# Substitutions in a minibinder against an N-acetyltransferase domain-containing protein

The target, an N-acetyltransferase domain-containing protein from Sphingomonadales: MTHEMNFGNPISVAPLRSTQIGQAFPLVREVAPILMFEQWIRIASPLTREDKFDRRGILAATVASGHLYGLCLYRVEPLKSPKPLVAHYLAAFGIGQQAPVARSLVAAIDSLAFRLGCEIIQTSVASSQRSVRACLEAAGHRIRQVEFSKYIGDAEDNQMPARYTDLSWLEQWHRGDDISSAAKRG

The starting minibinder, 70 residues long: MDEEDYKILIKKMLRFLEDMKELKKKGIPVSPYKDRFEYYEDFYKKTGNSGFNNKKFNKVKDEFKEVLKE

Predicted starting complex, target first:
């Protein structure tokens, strides 16, 4: 039984509540740096009002004091085979070698996929989130693909600027579209 | 925590501060963020090294106190 502690405080993972949306903004900005507050509110608000999280939602990792230390957006695509749980924007507070928040989120994602009858889990993780990648690998997830990018318009800045972070997946949730197949069901 | 972790901590705190200032300008109450900053402070106290540049950490802490004045 993995019962993770964050500096002596037990971590619990549950759906993000509407009262936590503002608290979540700085955390989600760590993995979506070009996200504006108004965009976040539009995307998150409908995801926190759903009574049933069997298709989509936001998982939040909190400690007993109510502090929010991690989150993950997820969706299920029930018409695909194998049926996937898709997880994006996995953001976990953690400095140095410890990753208790990341471990808690990964365990919760695995448990959720099992409960929802998903056959595969697909997680997108920024290359800078090394502890999250390590937790996924330790939990049996395997790297499926690596995406490289290069900014062409400014040769002196070949690093990917924050403004090129792909928000398309997140913004689909904002429009309220059914995202069971982003490529087909748009 | 080592020197690279300290730099990461300071960067996270500065970004968080920037986001709080933006929300305050938009009229969004910032008092709910007090607990998140207290976490950064506790983390620094528990894992910090007295050889790090405490001036930088304390400067960010002082800016948070100013932002939290409603």
């Amino acid at each position: 039984m993995t019962h993770e502690m964050n500096f002596g405080n037990p971590i619990s993972v549950a759906p993000l509540r509407s009262t936590q949306i503002g608290q979540a903004f700085p955390l989600v900005r760590e993995v979506a740096p070009i996200l504006m507050f108004e965009q976040w509110i539009r995307i998150a608000s409908p995801l926190t009002r759903e009574d049933k999280f069997d298709r989509r939602g936001i998982l939040a990792a909190t400690v007993a004091s109510g502090h929010l230390y991690g989150l993950c957006l997820y969706r299920v695509e029930p018409l695909k085979s194998p049926k996937p749980l898709v997880a994006h924007y996995l953001a976990a507070f953690g400095i140095g070698q410890q990753a208790p928040v990341a471990r808690s989120l990964v365990a919760a994602i695995d448990s959720l996929a099992f409960r929802l009858g998903c056959e595969i889990i697909q997680t997108s993780v920024a290359s800078s989130q090394r502890s999250v990648r390590a937790c996924l690998e330790a939990a049996g997830h395997r790297i499926r693909q690596v995406e490289f990018s290069k900014y062409i318009g400014d040769a002196e800045d070949n690093q990917m600027p924050a403004r090129y972070t792909d928000l398309s997946w997140l913004e689909q949730w904002h429009r309220g579209d059914d995202i069971s197949s982003a490529a087909k069901r748009g | 925590m080592d020197e690279e972790d300290y730099k990461i901590l300071i960067k996270k705190m500065l970004r968080f501060l920037e986001d709080m200032k933006e929300l305050k300008k938009k009229g969004i109450p910032v008092s709910p963020y007090k607990d998140r900053f207290e976490y950064y402070e506790d983390f620094y106290k528990k894992t910090g090294n007295s050889g790090f540049n405490n001036k930088k950490f304390n400067k960010v802490k002082d800016e948070f106190k100013e932002v939290l004045k409603e």

The site includes a helical face of the target, with nonpolar Phe25, Pro26 and Phe37 alongside charged Arg29, Glu30 and Glu38. Nearby target loops supply His67, Phe93 and Ile95. The binder meets these mainly with its first two helices.

All structures and binding effects here come from computation rather than measurement. Each mutant is built on the baseline, the best design so far, and its substitutions are kept only if predicted binding improves.

## Glutamate 22 to isoleucine

Honestly, the isoleucine 22 mutant looks like an improvement in the prediction. On helix 1, the glutamate has no steady partner, whereas isoleucine rests against target Phe25. Covering that ring with a nonpolar group probably helps, although the binder also shifts position. This becomes the baseline.

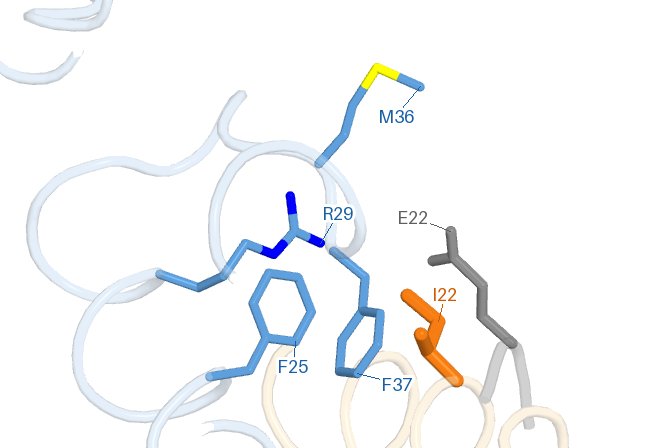
Glutamate 22 (gray) to isoleucine (orange), with target Phe25, Arg29, Met36 and Phe37 in blue. Only one of the repeated predictions is pictured each time, with dashes for its possible hydrogen bonds; the text counts only contacts that most of the models share.

## Arginine 15 to tyrosine, aspartate 19 to valine

The predicted interaction suffers badly with tyrosine 15 and valine 19. Binder Arg15 only grazes the target, but Asp19 touches target Pro26 and forms a salt bridge with Arg29. Losing that bridge may matter, though the mutant cannot be placed reliably and neither substitution is isolated.

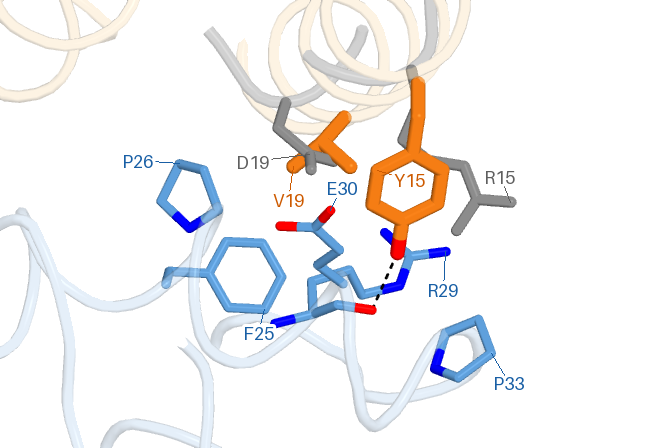
Arginine 15 to tyrosine and aspartate 19 to valine, near target Pro26, Arg29 and Pro33.

## Arginine 36 to valine

Once arginine 36 becomes valine, the binder is expected to grip about as tightly as the baseline. Either side chain reaches target Phe93 from helix 2, suggesting that this contact needs no charge. Elsewhere, binder Phe16 replaces Tyr39 against that ring. Arginine stays.

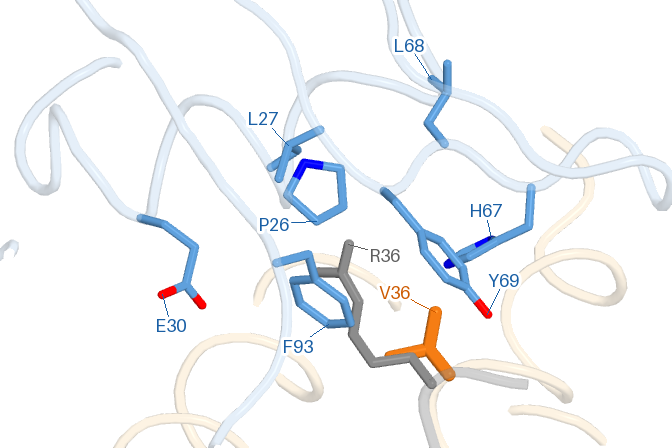
Arginine 36 to valine, near target Pro26, Glu30 and Phe93.

## Aspartate 35 to tryptophan

The tryptophan 35 mutant looks like a step forward in modelled binding. Aspartate hydrogen-bonds to target His67 and touches Tyr69. Tryptophan gives up the bond but spreads across target His67, Leu68, Tyr69 and Phe93. Its broad ring plausibly suits this largely aromatic patch, and it joins the baseline.

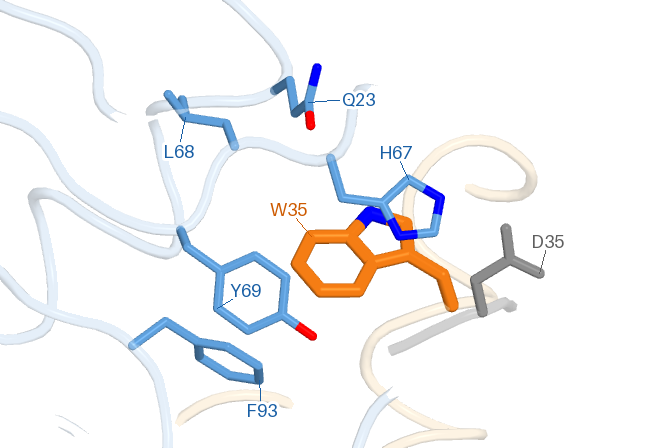
Aspartate 35 to tryptophan, near target His67, Leu68, Tyr69 and Phe93, with the old binder overlaid on the new pose.

## Lysine 26 to histidine, proline 32 to glutamine

The computed interaction benefits from histidine 26 and glutamine 32. Histidine trades lysine's salt bridge with target Glu38 for a hydrogen bond and adds contact with Phe37. Binder position 32 has no steady partner before or after, though removing proline could favor helix 2. Either substitution may be responsible, and both are kept.

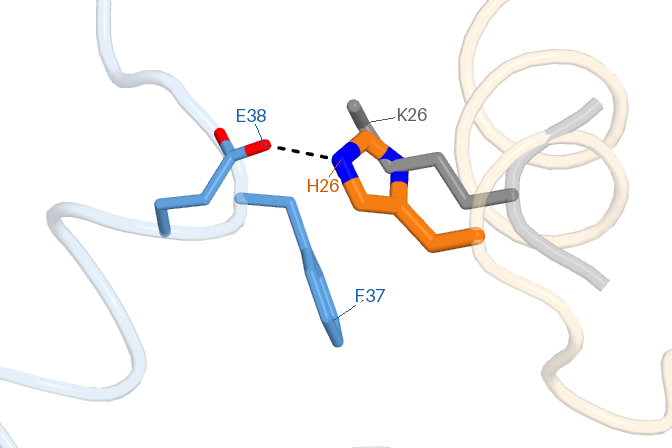
Lysine 26 to histidine, beside target Phe37 and Glu38.

## Isoleucine 22 to proline, leucine 23 to glutamate

With proline 22 and glutamate 23, the binder is predicted to grip far more loosely than the baseline. Both original residues cover target Phe25, and the leucine also meets Pro26 and Phe37. The mutant has no dependable bound arrangement. Proline may distort helix 1, while glutamate would bring charge onto a nonpolar surface.

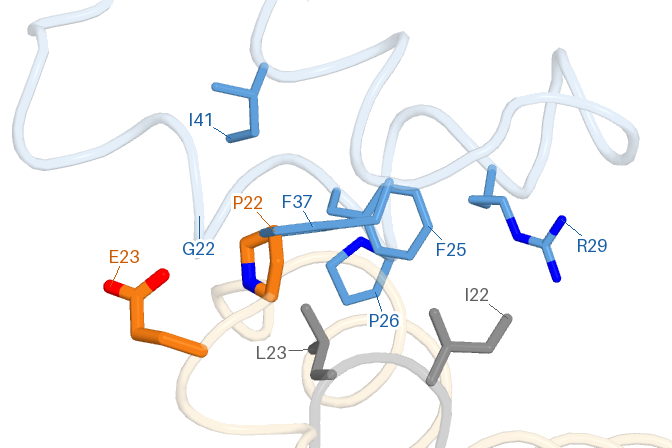
Isoleucine 22 to proline and leucine 23 to glutamate, overlaid on the earlier pose near target Phe25, Pro26 and Phe37.

## Aspartate 19 to glutamine, arginine 36 to lysine

Honestly, the mutant with glutamine 19 and lysine 36 looks like a step backward in the prediction. Glutamine still touches target Pro26 and Arg29, but without a salt bridge. Lysine keeps target Phe93 while losing Pro26 and the bridge that arginine makes to Glu30 in this baseline. The lost charge pairing is a likely cause.

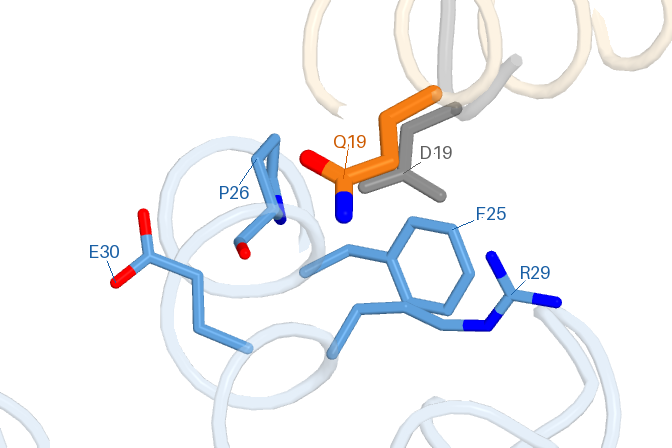
Aspartate 19 to glutamine, near target Pro26 and Arg29.

## Glutamate 18 to aspartate, tyrosine 39 to aspartate

The modelled interaction suffers with aspartates at 18 and 39. The shorter acid at 18 loses a salt bridge to target Arg29. Binder Tyr39 lies along target Phe93, Gly94 and Ile95 and hydrogen-bonds to the Ile95 backbone, whereas aspartate only brushes Gly94. Both replacements may lack the necessary reach.

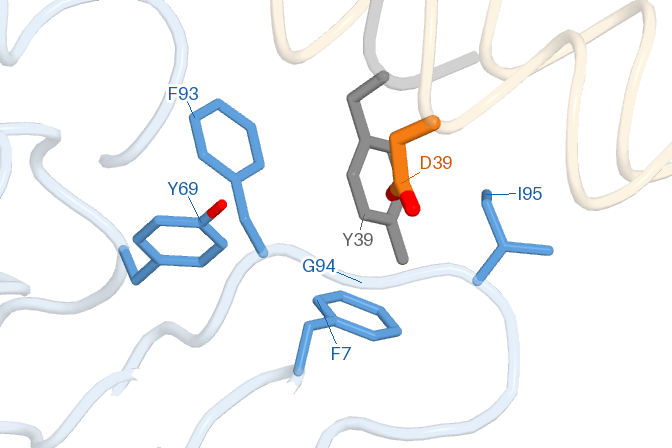
Tyrosine 39 to aspartate, near target Phe93, Gly94 and Ile95.

## Proline 29 to aspartate

Once proline 29 becomes aspartate, the predicted grip is about the same as the baseline's. This binder loop position engages the target in neither form, which probably explains its tolerance. Proline stays.

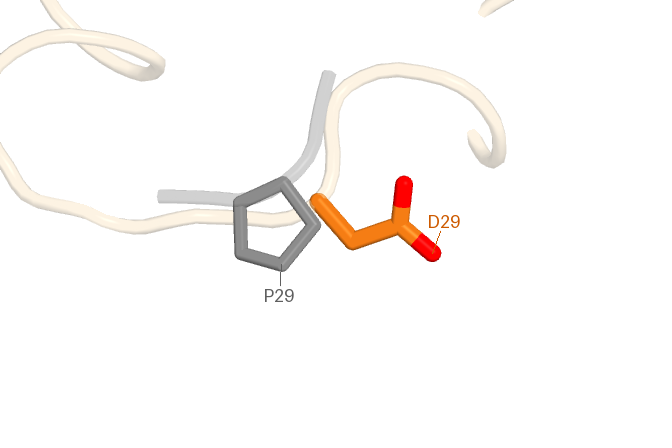
Proline 29 to aspartate, with no target residue close enough to draw.

## Leucine 23 to arginine, tyrosine 40 to aspartate

The mutant with arginine 23 and aspartate 40 looks like a large step backward in computed binding. Leucine sits against target Phe25, Pro26 and Phe37, and tyrosine against Phe93 and Ile95. No convincing complex emerges for the mutant, perhaps because both nonpolar patches would face charged groups that are costly to remove from water.

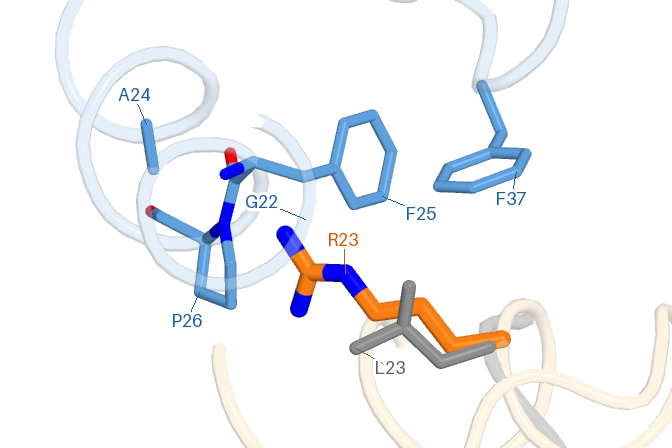
Leucine 23 to arginine, overlaid on the earlier pose near target Phe25, Pro26 and Phe37.

## Lysine 12 to valine

The predicted interaction between the target and the valine 12 variant suffers. Lysine forms a salt bridge with target Glu30 and leans on Ile95, while valine does neither. It is presumably too short, and new contacts from binder Ile22 and Gln32 do not appear to compensate.

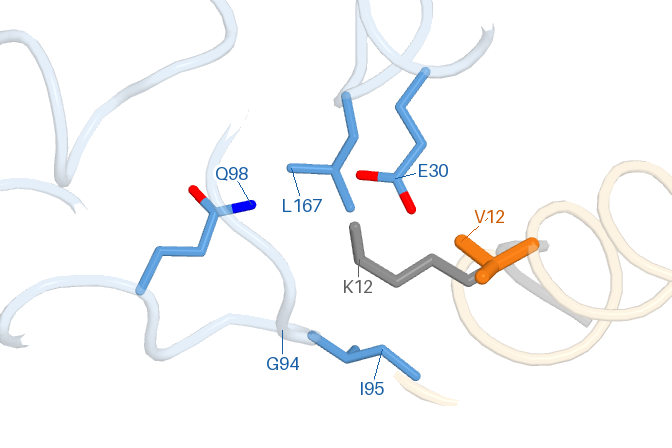
Lysine 12 to valine, near target Glu30 and Ile95.

## Tyrosine 33 to phenylalanine, arginine 36 to methionine

With phenylalanine 33 and methionine 36, the binder is expected to grip more tightly than the baseline. Phenylalanine loses tyrosine's hydrogen bonds to the backbone of target Gly22 and Gln23 but stays against Gln23 and Pro26. Methionine keeps target Phe93 and exchanges Pro26 and the Glu30 bridge for Leu27. A better nonpolar fit may outweigh the lost polar bonds. Both substitutions carry forward.

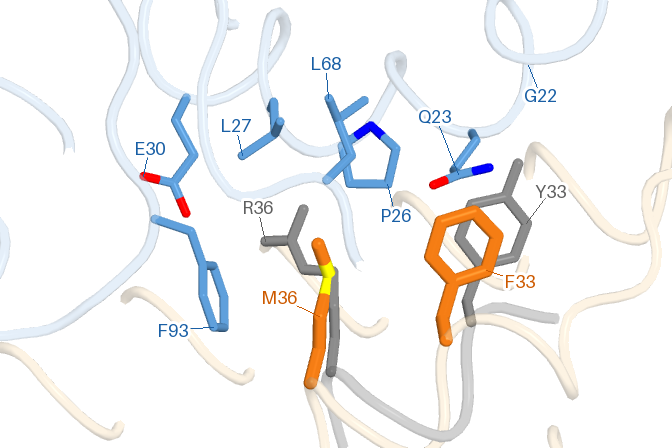
Tyrosine 33 to phenylalanine and arginine 36 to methionine, near target Gln23, Pro26, Leu27 and Phe93.

## Lysine 12 to arginine, tyrosine 40 to leucine

Honestly, the mutant with arginine 12 and leucine 40 looks like a major setback in the prediction. Arginine retains the bridge to target Glu30 and swaps Ile95 contact for a hydrogen bond to the Gly94 backbone. Leucine keeps target Ile95 but loses Phe93. The missing aromatic contact is a reasonable suspect, though binder His26 also loses its hydrogen bond to target Glu38.

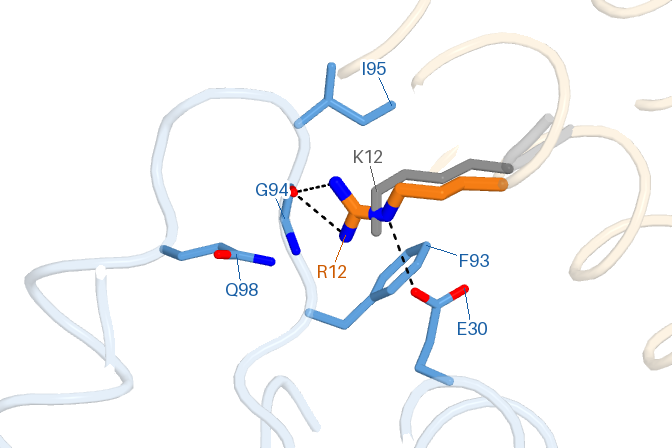
Lysine 12 to arginine, near target Glu30, Gly94 and Ile95.

## Isoleucine 28 to valine

The computed interaction is essentially unaffected by valine 28. Both branched side chains touch target Phe37 from the binder's loop, so the extra carbon seems dispensable. Isoleucine stays.

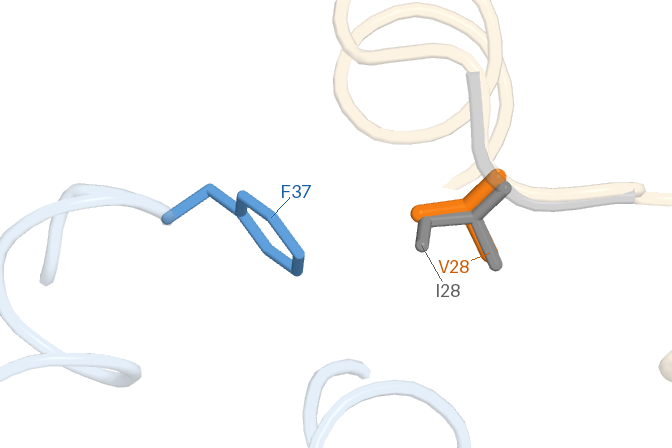
Isoleucine 28 to valine, beside target Phe37.

## Methionine 36 to aspartate, tyrosine 40 to lysine

Once aspartate 36 and lysine 40 are in place, the modelled grip is far looser than the baseline's. Aspartate keeps target Phe93 but loses Leu27, and lysine keeps Ile95 but loses Phe93. The binder shifts, and its Lys12 parts from target Glu30 and Ile95. These charged groups probably fit the nonpolar patch poorly.

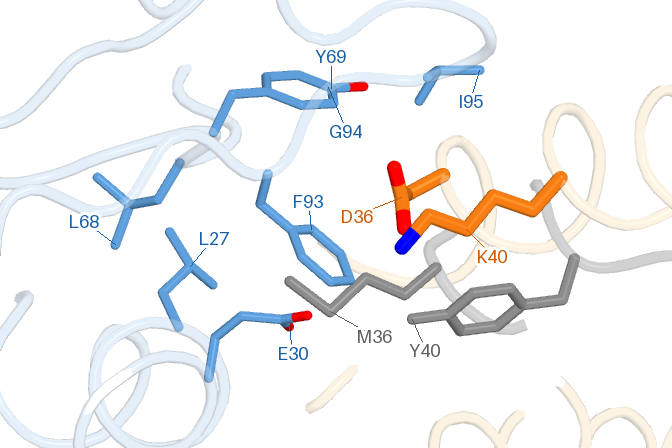
Methionine 36 to aspartate and tyrosine 40 to lysine, near target Leu27, Phe93 and Ile95.

## Glutamate 70 to serine

The serine 70 mutant looks like a wash in predicted binding. This is the binder's last residue, and neither side chain settles against the target. Glutamate stays.

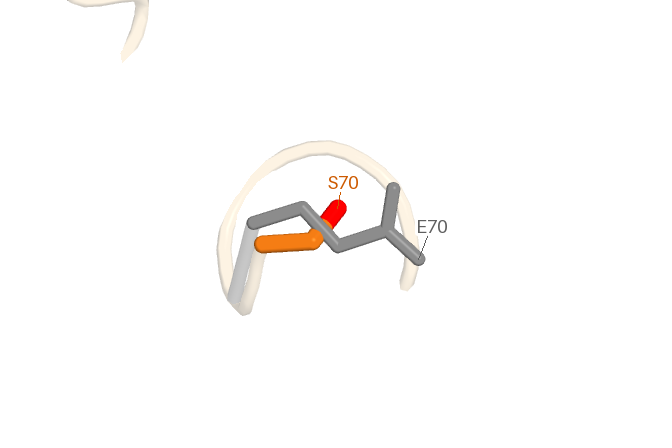
Glutamate 70 to serine, with no target residue near enough to show.

## Methionine 36 to tyrosine

The modelled interaction between the target and the tyrosine 36 variant suffers. Tyrosine keeps target Phe93 and adds a hydrogen bond to the Leu68 backbone, but loses Leu27. Its bulky, rigid ring may fit this space less well than flexible methionine.

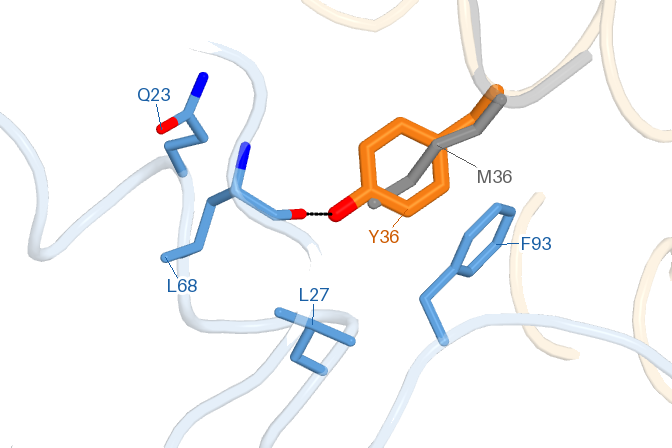
Methionine 36 to tyrosine, near target Leu27, Leu68 and Phe93.

## Phenylalanine 16 to leucine, phenylalanine 33 to valine

With leucine 16 and valine 33, the binder is predicted to grip more tightly than the baseline. Binder Phe16 has no steady contact in this baseline, whereas leucine reaches target Pro26. Valine preserves the contacts with target Gln23 and Pro26, and binder Met36 now meets Pro26 too. The smaller pair may let the helices seat better around that proline. Both are kept.

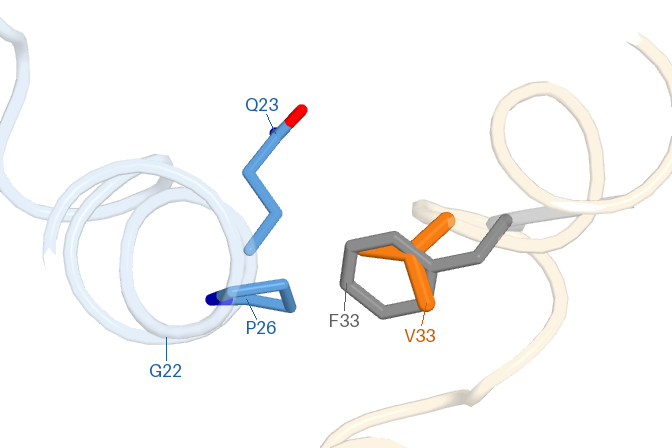
Phenylalanine 33 to valine, near target Gly22, Gln23 and Pro26.

## What this target wants from a binder

The best design overall is this last mutant: MDEEDYKILIKKMLRLLEDMKILKKHGIPVSQVKWMFEYYEDFYKKTGNSGFNNKKFNKVKDEFKEVLKE

It carries Leu16, Ile22, His26, Gln32, Val33, Trp35 and Met36, and is predicted to bind far better than the start, with a confidently modelled interface.

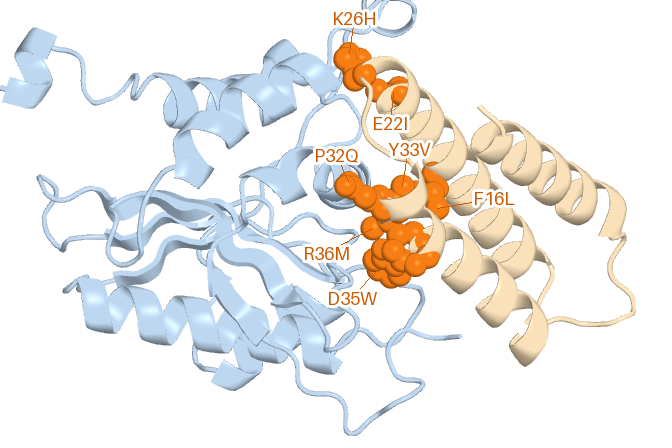
The final complex, with the target pale blue, the binder pale orange and side chains that differ from the start as orange spheres.

The predictions favor nonpolar cover over two patches. On the target's Phe25, Pro26 and Phe37 face, they favor aliphatic side chains at binder positions 16, 22, 23, 28 and 33. Around target Phe93, they favor tryptophan at binder position 35, flexible methionine at 36 and tyrosines at 39 and 40. They also favor keeping polar partners: binder Glu18 and Asp19 for target Arg29, and binder His26 for target Glu38. Binder Lys12 is worth keeping near target Glu30 and Ile95, although the final model shows only its Ile95 contact.

The predictions disfavor proline within helix 1, new charges at binder positions 23, 39 and 40, losing the ring at 40, a short side chain at 12 and tyrosine at 36. Many of these preferences rest on paired substitutions, so the clearest individual gains are isoleucine 22 and tryptophan 35.